# Reading a minibinder's interface with a bacterial PIN domain

The surface this binder covers takes in a helix near the start of the target's chain, a strand at its far end, and several neighbouring loops. Small and greasy side chains lie there among charged ones. The target is a bacterial PIN domain-containing protein, and the binder is an 81-residue minibinder with three helices.

Target: MSLILDAGALIAVERGDRDTAAVIEAARQQEQRVVFVPAGVVGQVWRGGGRQARLARLLHARGVVVEPLTDIGARAAGVLCGSAGTTDVVDASVVLAARRHRATVVSSDRGDLQILDPRLLLVDC

Starting binder: MTERERRRRRRRRLRREIERLSPRMRRAMEKMARQLRRSFDRQAGEPLSEETKAQLRSPADLIAVMLGEDAEEAWRQIDRA

Computed backbone of the complex, before any changes:
């Protein structure tokens, strides 16, 4: 089963949360499974200091894909925000990535994502 | 090959992959399967689009393999929704 990681999942990896790391590693070892990170989510958590070594290793790991936000993707995210009455384009891009990849989202803030899609498959971290 | 046979083949492959996991990774996957099971229970009894049914099938197999549940019954519940 492929995963989408939101900012809460990346923060959990950064702080060394073993359960989150284990779920991500288990998914990476499955055949034909990918861990996706929308690029906007990277922008929410990446600061470039020396304290992000775990996050750096995750983002460069085999089977982890950072997906850029294209113009088409950004417009789709804007439409979803408009429909839901929200403004967080990065959250919308997470939801759209989960739909495209038929993936489960690893998140620490399911409420915000459920506003955008109440049927979203979520795992709390 | 029938859809049922394809599902069985997928579950066998998934079971092999899970058997190769470390104990910590297996426990984390079981925890994840329990959370996904709660999502299924919340959606029980609601009409589901074909797109949503397709999204639920892979998690249903994971739940069945990880928790020792009847995957074919879970699939029937999804299909009937």
């Amino acid at each position: 089963m492929s995963l989408i990681l939101d900012a809460g999942a990346l923060i959990a990896v950064e702080r060394g949360d073993r359960d989150t790391a284990a779920v991500i590693e288990a998914a990476r070892q499955q055949e034909q499974r990918v861990v996706f990170v929308p690029a906007g989510v990277v922008g929410q958590v990446w600061r470039g200091g020396g304290r992000q070594a775990r996050l750096a290793r995750l983002l460069h790991a085999r089977g982890v894909v950072v997906e850029p936000l294209t113009d088409i993707g950004a417009r789709a995210a804007g439409v979803l925000c408009g429909s839901a009455g929200t403004t967080d384009v990065v959250d919308a891009s997470v939801v759209l990535a989960a739909r495209r990849h038929r993936a489960t989202v690893v998140s620490s803030d399911r409420g915000d994502l459920q506003i955008l899609d109440p049927r979203l498959l979520l795992v709390d971290c | 090959m029938t859809e049922r046979e394809r599902r069985r083949r997928r579950r066998r492959r998934l079971r092999r992959e899970i058997e190769r996991l470390s104990p910590r990774m297996r426990r984390a996957m079981e925890k994840m399967a329990r959370q996904l099971r709660r999502s299924f229970d919340r959606q029980a009894g609601e009409p589901l689009s074909e797109e949503t049914k397709a999204q639920l099938r892979s998690p249903a197999d994971l739940i069945a393999v990880m928790l020792g549940e009847d995957a074919e019954e879970a699939w029937r519940q999804i299909d009937r929704a």

All structures and binding outcomes here come from computer prediction, and none is measured. Each step makes one or two substitutions in the best design so far, called the reference, and is compared with it.

## 1. Q35->E and S39->A

Would this variant bind weaker than the reference, or stronger? Much weaker, the prediction says, with no reliable placement on the target.

In the reference, binder Q35 on helix 2 lies against target V123 and D124 and hydrogen-bonds to the D124 backbone. Binder S39 has no steady partner. Glutamate cannot donate a hydrogen bond and would bring negative charge near an aspartate, which may explain the loss, though the two substitutions are not separated.

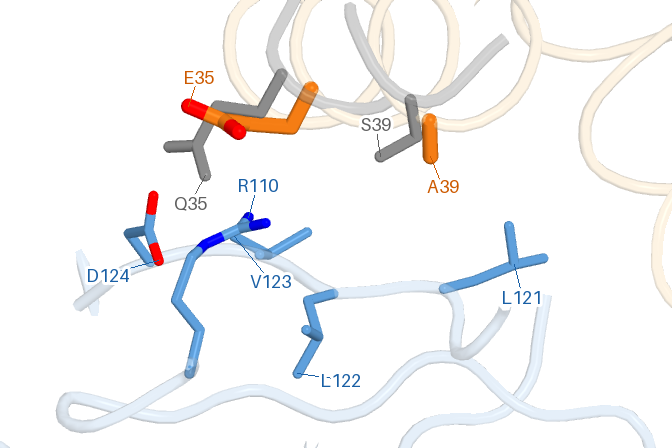
Q35->E and S39->A near target R110 and L121 to D124, with old side chains gray, new ones orange and target residues blue. Here and below, any dashes link polar atoms that lie close in one sampled model; only those that persist from model to model count as bonds in the text.

## 2. T52->E

Is T52->E worth synthesizing for tighter binding? Likely yes: predicted binding improves, and this becomes the reference.

Binder T52, on helix 3, only grazes target R119. The longer, negatively charged glutamate rests against that arginine and forms a salt bridge with it, a plausible source of the gain.

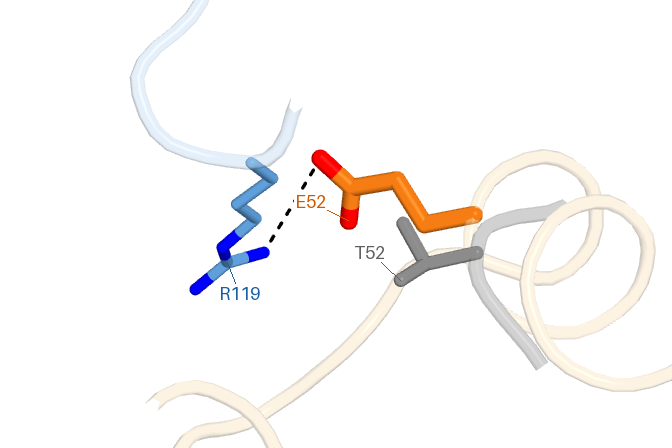
T52->E beside target R119.

## 3. L36->N and L56->W

What verdict does this pair earn? Strongly unfavourable: predicted binding falls far, and no dependable complex emerges.

Binder L36 sits against target M1, L121 and V123, while binder L56 on helix 3 also meets L121. Asparagine puts a polar group into this greasy patch, and tryptophan adds considerable bulk. Either could disturb the fit.

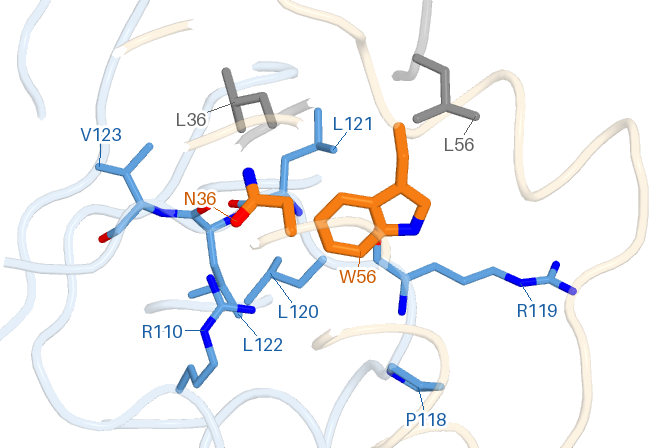
L36->N and L56->W, overlaid on the earlier pose, near target R110 and P118 to V123.

## 4. L14->I and Q35->M

Do these substitutions weaken binding or strengthen it? They are predicted to weaken it greatly, leaving the binder's position uncertain.

Binder L14, on helix 1, only brushes target Q30. At binder position 35, methionine could still cover target V123, but it lacks the amide to bond with the D124 backbone. That is one candidate cause; another is that branched isoleucine suits a helix less well than leucine.

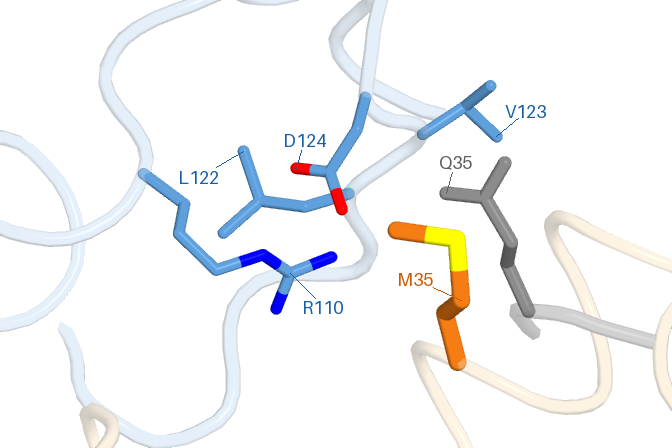
Q35->M, overlaid on the earlier pose, near target R110, L122, V123 and D124.

## 5. M32->N

Would M32->N be worth making? No, it is expected to bind far worse, and it finds no convincing placement.

Binder M32 reaches from helix 2 to target M1 and V123. Asparagine is shorter and polar, so it probably neither fills that space nor makes up for the water it must shed.

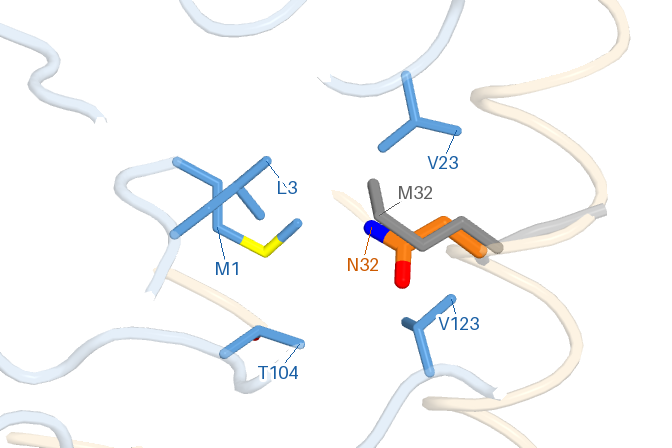
M32->N, overlaid on the earlier pose, among target M1, L3, V23, T104 and V123.

## 6. L36->N

How should we judge L36->N alone? Very unfavourably: predicted binding drops steeply, without a trustworthy complex.

Replacing the leucine that meets target M1, L121 and V123 is enough to reproduce the outcome of step 3, which therefore tells us little about tryptophan at binder position 56. Together with step 5, this suggests that the patch around target V123 needs hydrophobic partners.

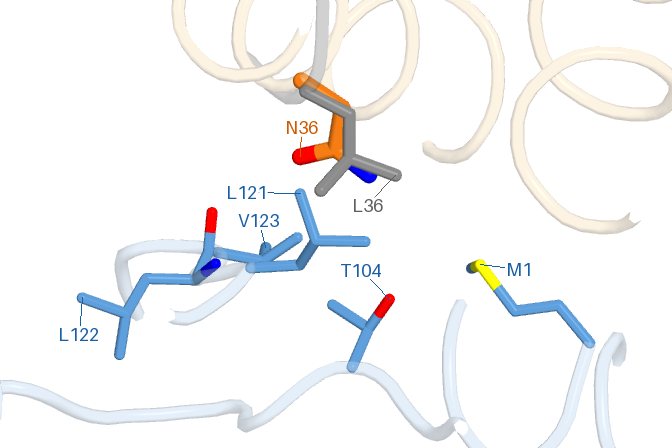
L36->N, overlaid on the earlier pose, among target M1, T104 and L121 to V123.

## 7. M29->P and Q35->R

Is this variant a weaker binder or a stronger one? Far weaker in the prediction, which cannot place it with confidence.

Binder M29 touches target A26 from within helix 2, where proline would remove a backbone hydrogen bond and could kink the helix. Arginine at binder position 35 is longer than glutamine and may miss the target D124 backbone. Their shares of the damage are unknown.

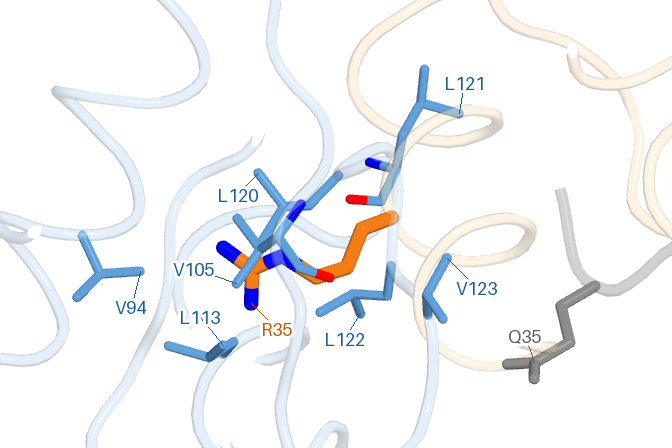
Q35->R, overlaid on the earlier pose, with target V94, V105, L113 and L120 to V123.

## 8. L36->F and E52->T

Does this pair merit synthesis? No, computed binding is much worse, and the binding arrangement is unresolved.

Threonine at binder position 52 gives up the salt bridge to target R119. Phenylalanine keeps binder position 36 hydrophobic, but its rigid ring may fit poorly among target M1, L121 and V123. Since the starting design docks with T52, the ring is suspect, and shape may matter here as well as greasiness.

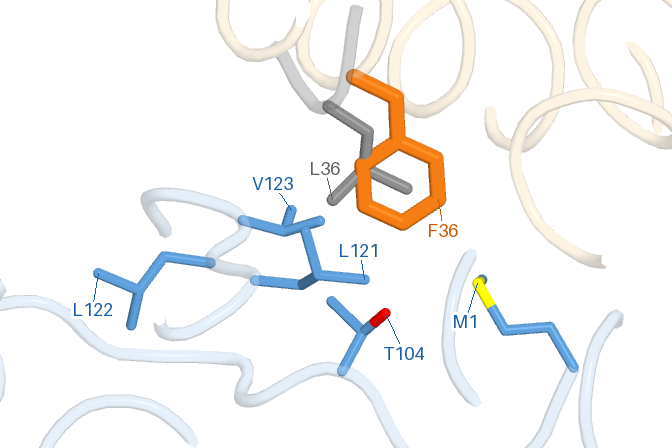
L36->F among target M1, T104 and L121 to V123.

## 9. M25->E and Q35->S

What is the verdict here? Heavily unfavourable: predicted binding goes far down, with no credible docking.

Binder M25 lies along the target helix, meeting A22, E25, A26 and Q29. Glutamate would bring like charge near the target's E25. Serine at binder position 35 may be too short to reach target V123 and D124. Both explanations are reasonable, and this step cannot choose between them.

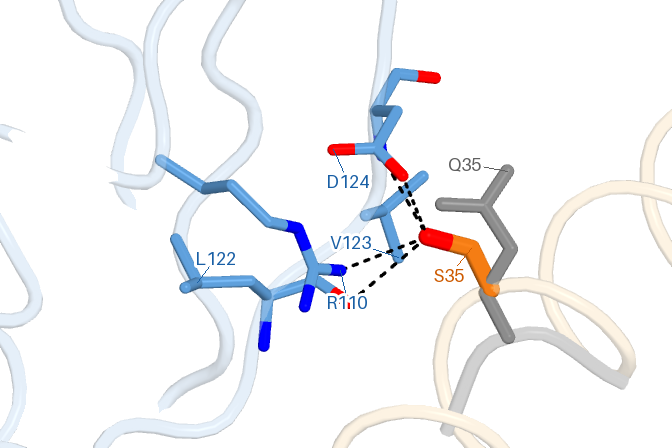
Q35->S near target R110, L122, V123 and D124.

## 10. Q43->L

Should we expect weaker or stronger binding from Q43->L? Stronger, most likely, so it joins E52 in the reference.

At binder position 43 on helix 2, both side chains rest against target R119. Arginine has a hydrocarbon stem beneath its charged tip, which leucine may suit better. Binder R42 also ceases to sit close to target R110, possibly easing a repulsion.

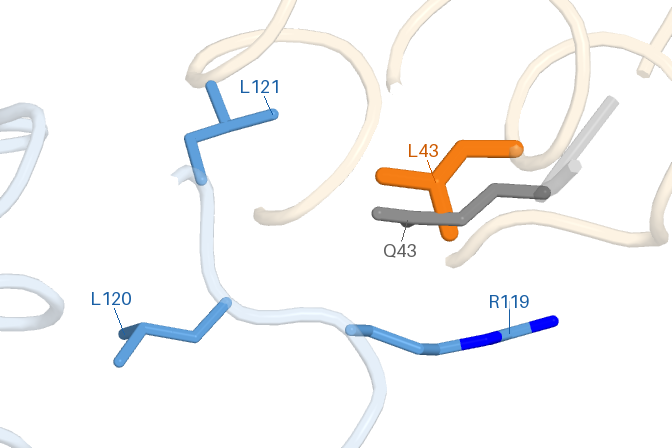
Q43->L beside target R119, L120 and L121.

## 11. E51->K and E52->K

Are these two lysines worth making? No, the variant is predicted to bind worse.

In the reference, binder E51 forms a salt bridge with target R102, and binder E52 with target R119. Both bridges disappear. K51 has no steady partner, while K52 hydrogen-bonds to the R119 backbone, apparently too little compensation. This stretch of helix 3 seems to prefer negative charge opposite the arginines.

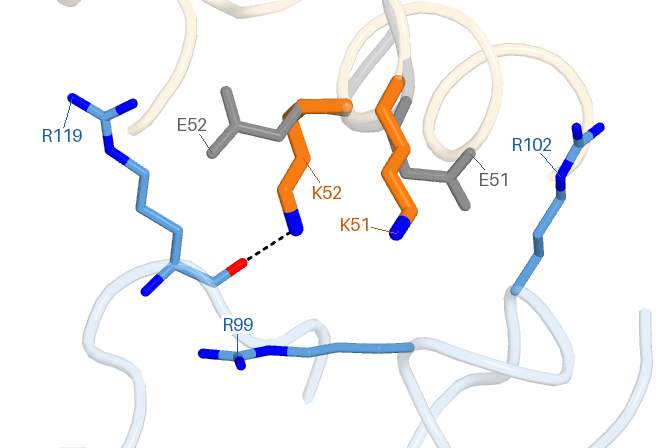
E51->K and E52->K near target R99, R102 and R119.

## 12. A28->I

How does A28->I rate? Distinctly unfavourable, with a large fall in predicted binding.

Binder A28 faces target A22. Isoleucine touches target D19 as well, but other contacts shift. Binder E17 loses its hydrogen bond to the target E31 backbone, binder L21 leaves target A26, and binder L62 leaves target M1. Binder R42 gains a hydrogen bond to the target L120 backbone but again approaches target R110. The extra bulk probably levers the binder out of position.

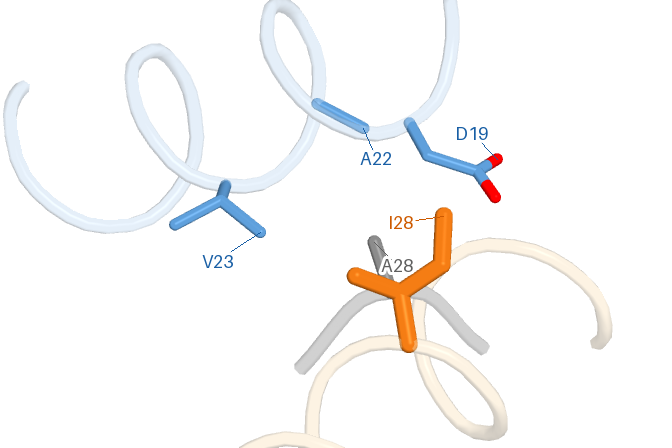
A28->I against target D19, A22 and V23.

## 13. R13->K and S39->Q

Would this pair bind weaker or stronger? Stronger, by prediction, and both substitutions enter the reference.

On helix 1, binder R13 scarcely reaches target E31, whereas lysine lies against it and forms a salt bridge. On helix 2, binder S39 skims target L121, whereas the longer glutamine meets L122 and hydrogen-bonds to its backbone. Either new interaction, or both, could account for the gain.

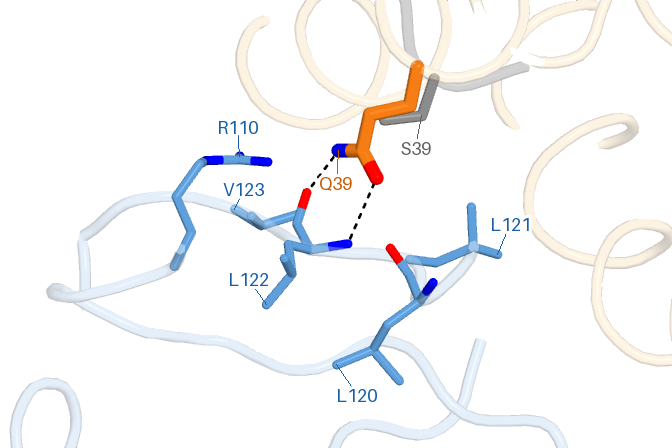
S39->Q near target R110 and L120 to V123.

## 14. E30->A

Is E30->A worth ordering for tighter binding? Probably not; predicted binding is about unchanged, and the reference keeps E30.

Although binder position 30 belongs to helix 2, neither side chain has a steady target contact. Being on the contacting helix does not put a residue in the interface.

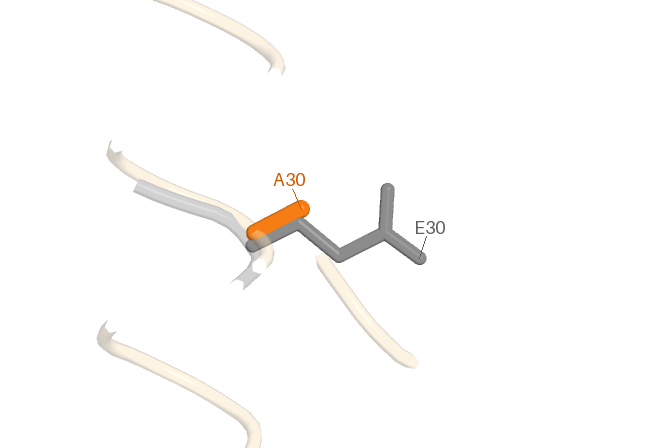
E30->A, with no target residue close enough to be drawn.

## 15. Q55->A

What verdict suits Q55->A? Neutral: computed binding is roughly flat, so Q55 stays.

Both side chains at this helix 3 position touch target R102, suggesting that the amide adds little. The salt bridge from binder E51 to R102 also goes without evident cost, a hint that losing E52 may matter more in step 11.

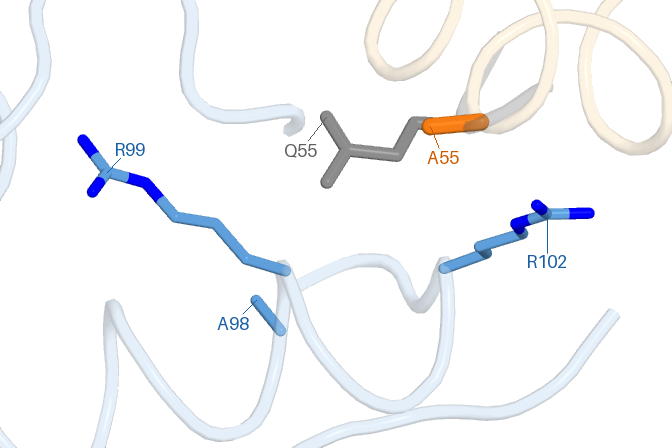
Q55->A near target A98, R99 and R102.

## 16. A28->G

Does A28->G make binding weaker or stronger? Probably neither; the prediction is roughly equal, and A28 is retained.

Binder A28 here meets target A22 and V23, while glycine keeps only a faint contact with V23. Compared with isoleucine in step 12, this suggests that staying small matters more than the contacts the methyl group makes.

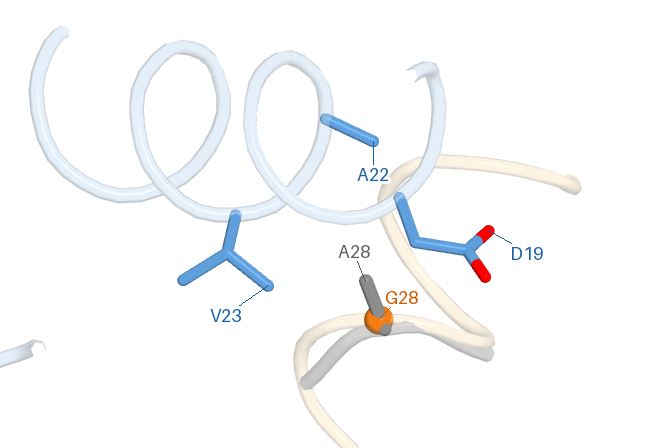
A28->G opposite target D19, A22 and V23.

## 17. S58->I and P59->A

Is this helix 3 pair worth synthesizing? Likely yes: it is predicted to bind better and becomes the reference.

Binder S58 touches target M1, and isoleucine reaches both M1 and R102, offering more hydrophobic surface. Binder P59 rests against target M1 and L121, which alanine only grazes. Other contacts lapse: binder M32 with target V23, binder L36 with target M1, and binder L56 with target L121. Binder E52 also nears the like-charged target D117. These mixed changes do not clearly explain the gain, and neither substitution can be credited alone.

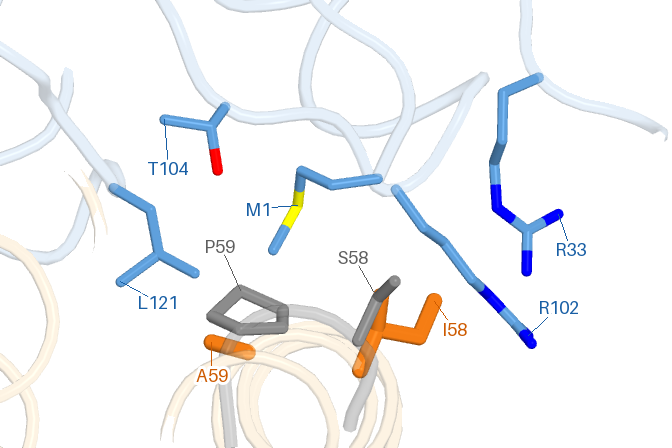
S58->I and P59->A near target M1, R33, R102, T104 and L121.

## 18. L43->E

What should we conclude about L43->E? It is unfavourable: predicted binding goes down, and L43 stays.

Binder L43 lies against target R119, but glutamate makes only glancing contact with P118 and R119, and no salt bridge. Binder Q39 shifts toward target L120 and L121, and target M1 trades binder I58 for L36. As in step 10, this position seems to reward covering the arginine with hydrophobic surface.

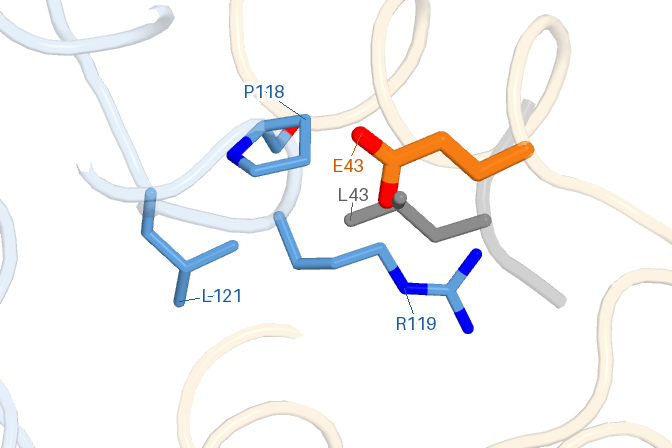
L43->E near target P118, R119 and L121.

## What this target wants

The best design is the one from step 17, carrying R13->K, S39->Q, Q43->L, T52->E, S58->I and P59->A. It is predicted to bind far better than the start, with a confidently modelled interface.

Final binder: MTERERRRRRRRKLRREIERLSPRMRRAMEKMARQLRRQFDRLAGEPLSEEEKAQLRIAADLIAVMLGEDAEEAWRQIDRA

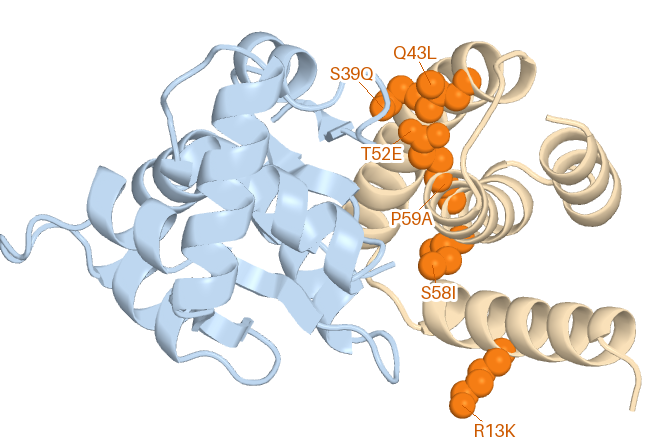
The final complex, with the target pale blue, the binder pale orange and side chains that differ from the start as orange spheres.

The predictions favour a hydrophobic face on helix 2, with binder M32 and L36 against target V123 and a small residue at binder position 28 opposite target A22 and V23. Binder M25 and M29 line the target helix, while Q35 and Q39 hydrogen-bond to the backbone of target D124 and L122. These four are sensible to keep, though each is changed only alongside another substitution.

Around target R119, the predictions favour leucine at binder position 43 and glutamate at 52. They also support binder K13 opposite target E31 and I58 with A59 near target M1, each as part of a paired change. Binder positions 30 and 55 tolerate alanine.

The predictions argue against asparagine at binder position 32 or 36, bulk at 28, glutamate at 43, and lysines at 51 and 52 together. Phenylalanine at 36 and proline within helix 2 also look risky, on less direct evidence.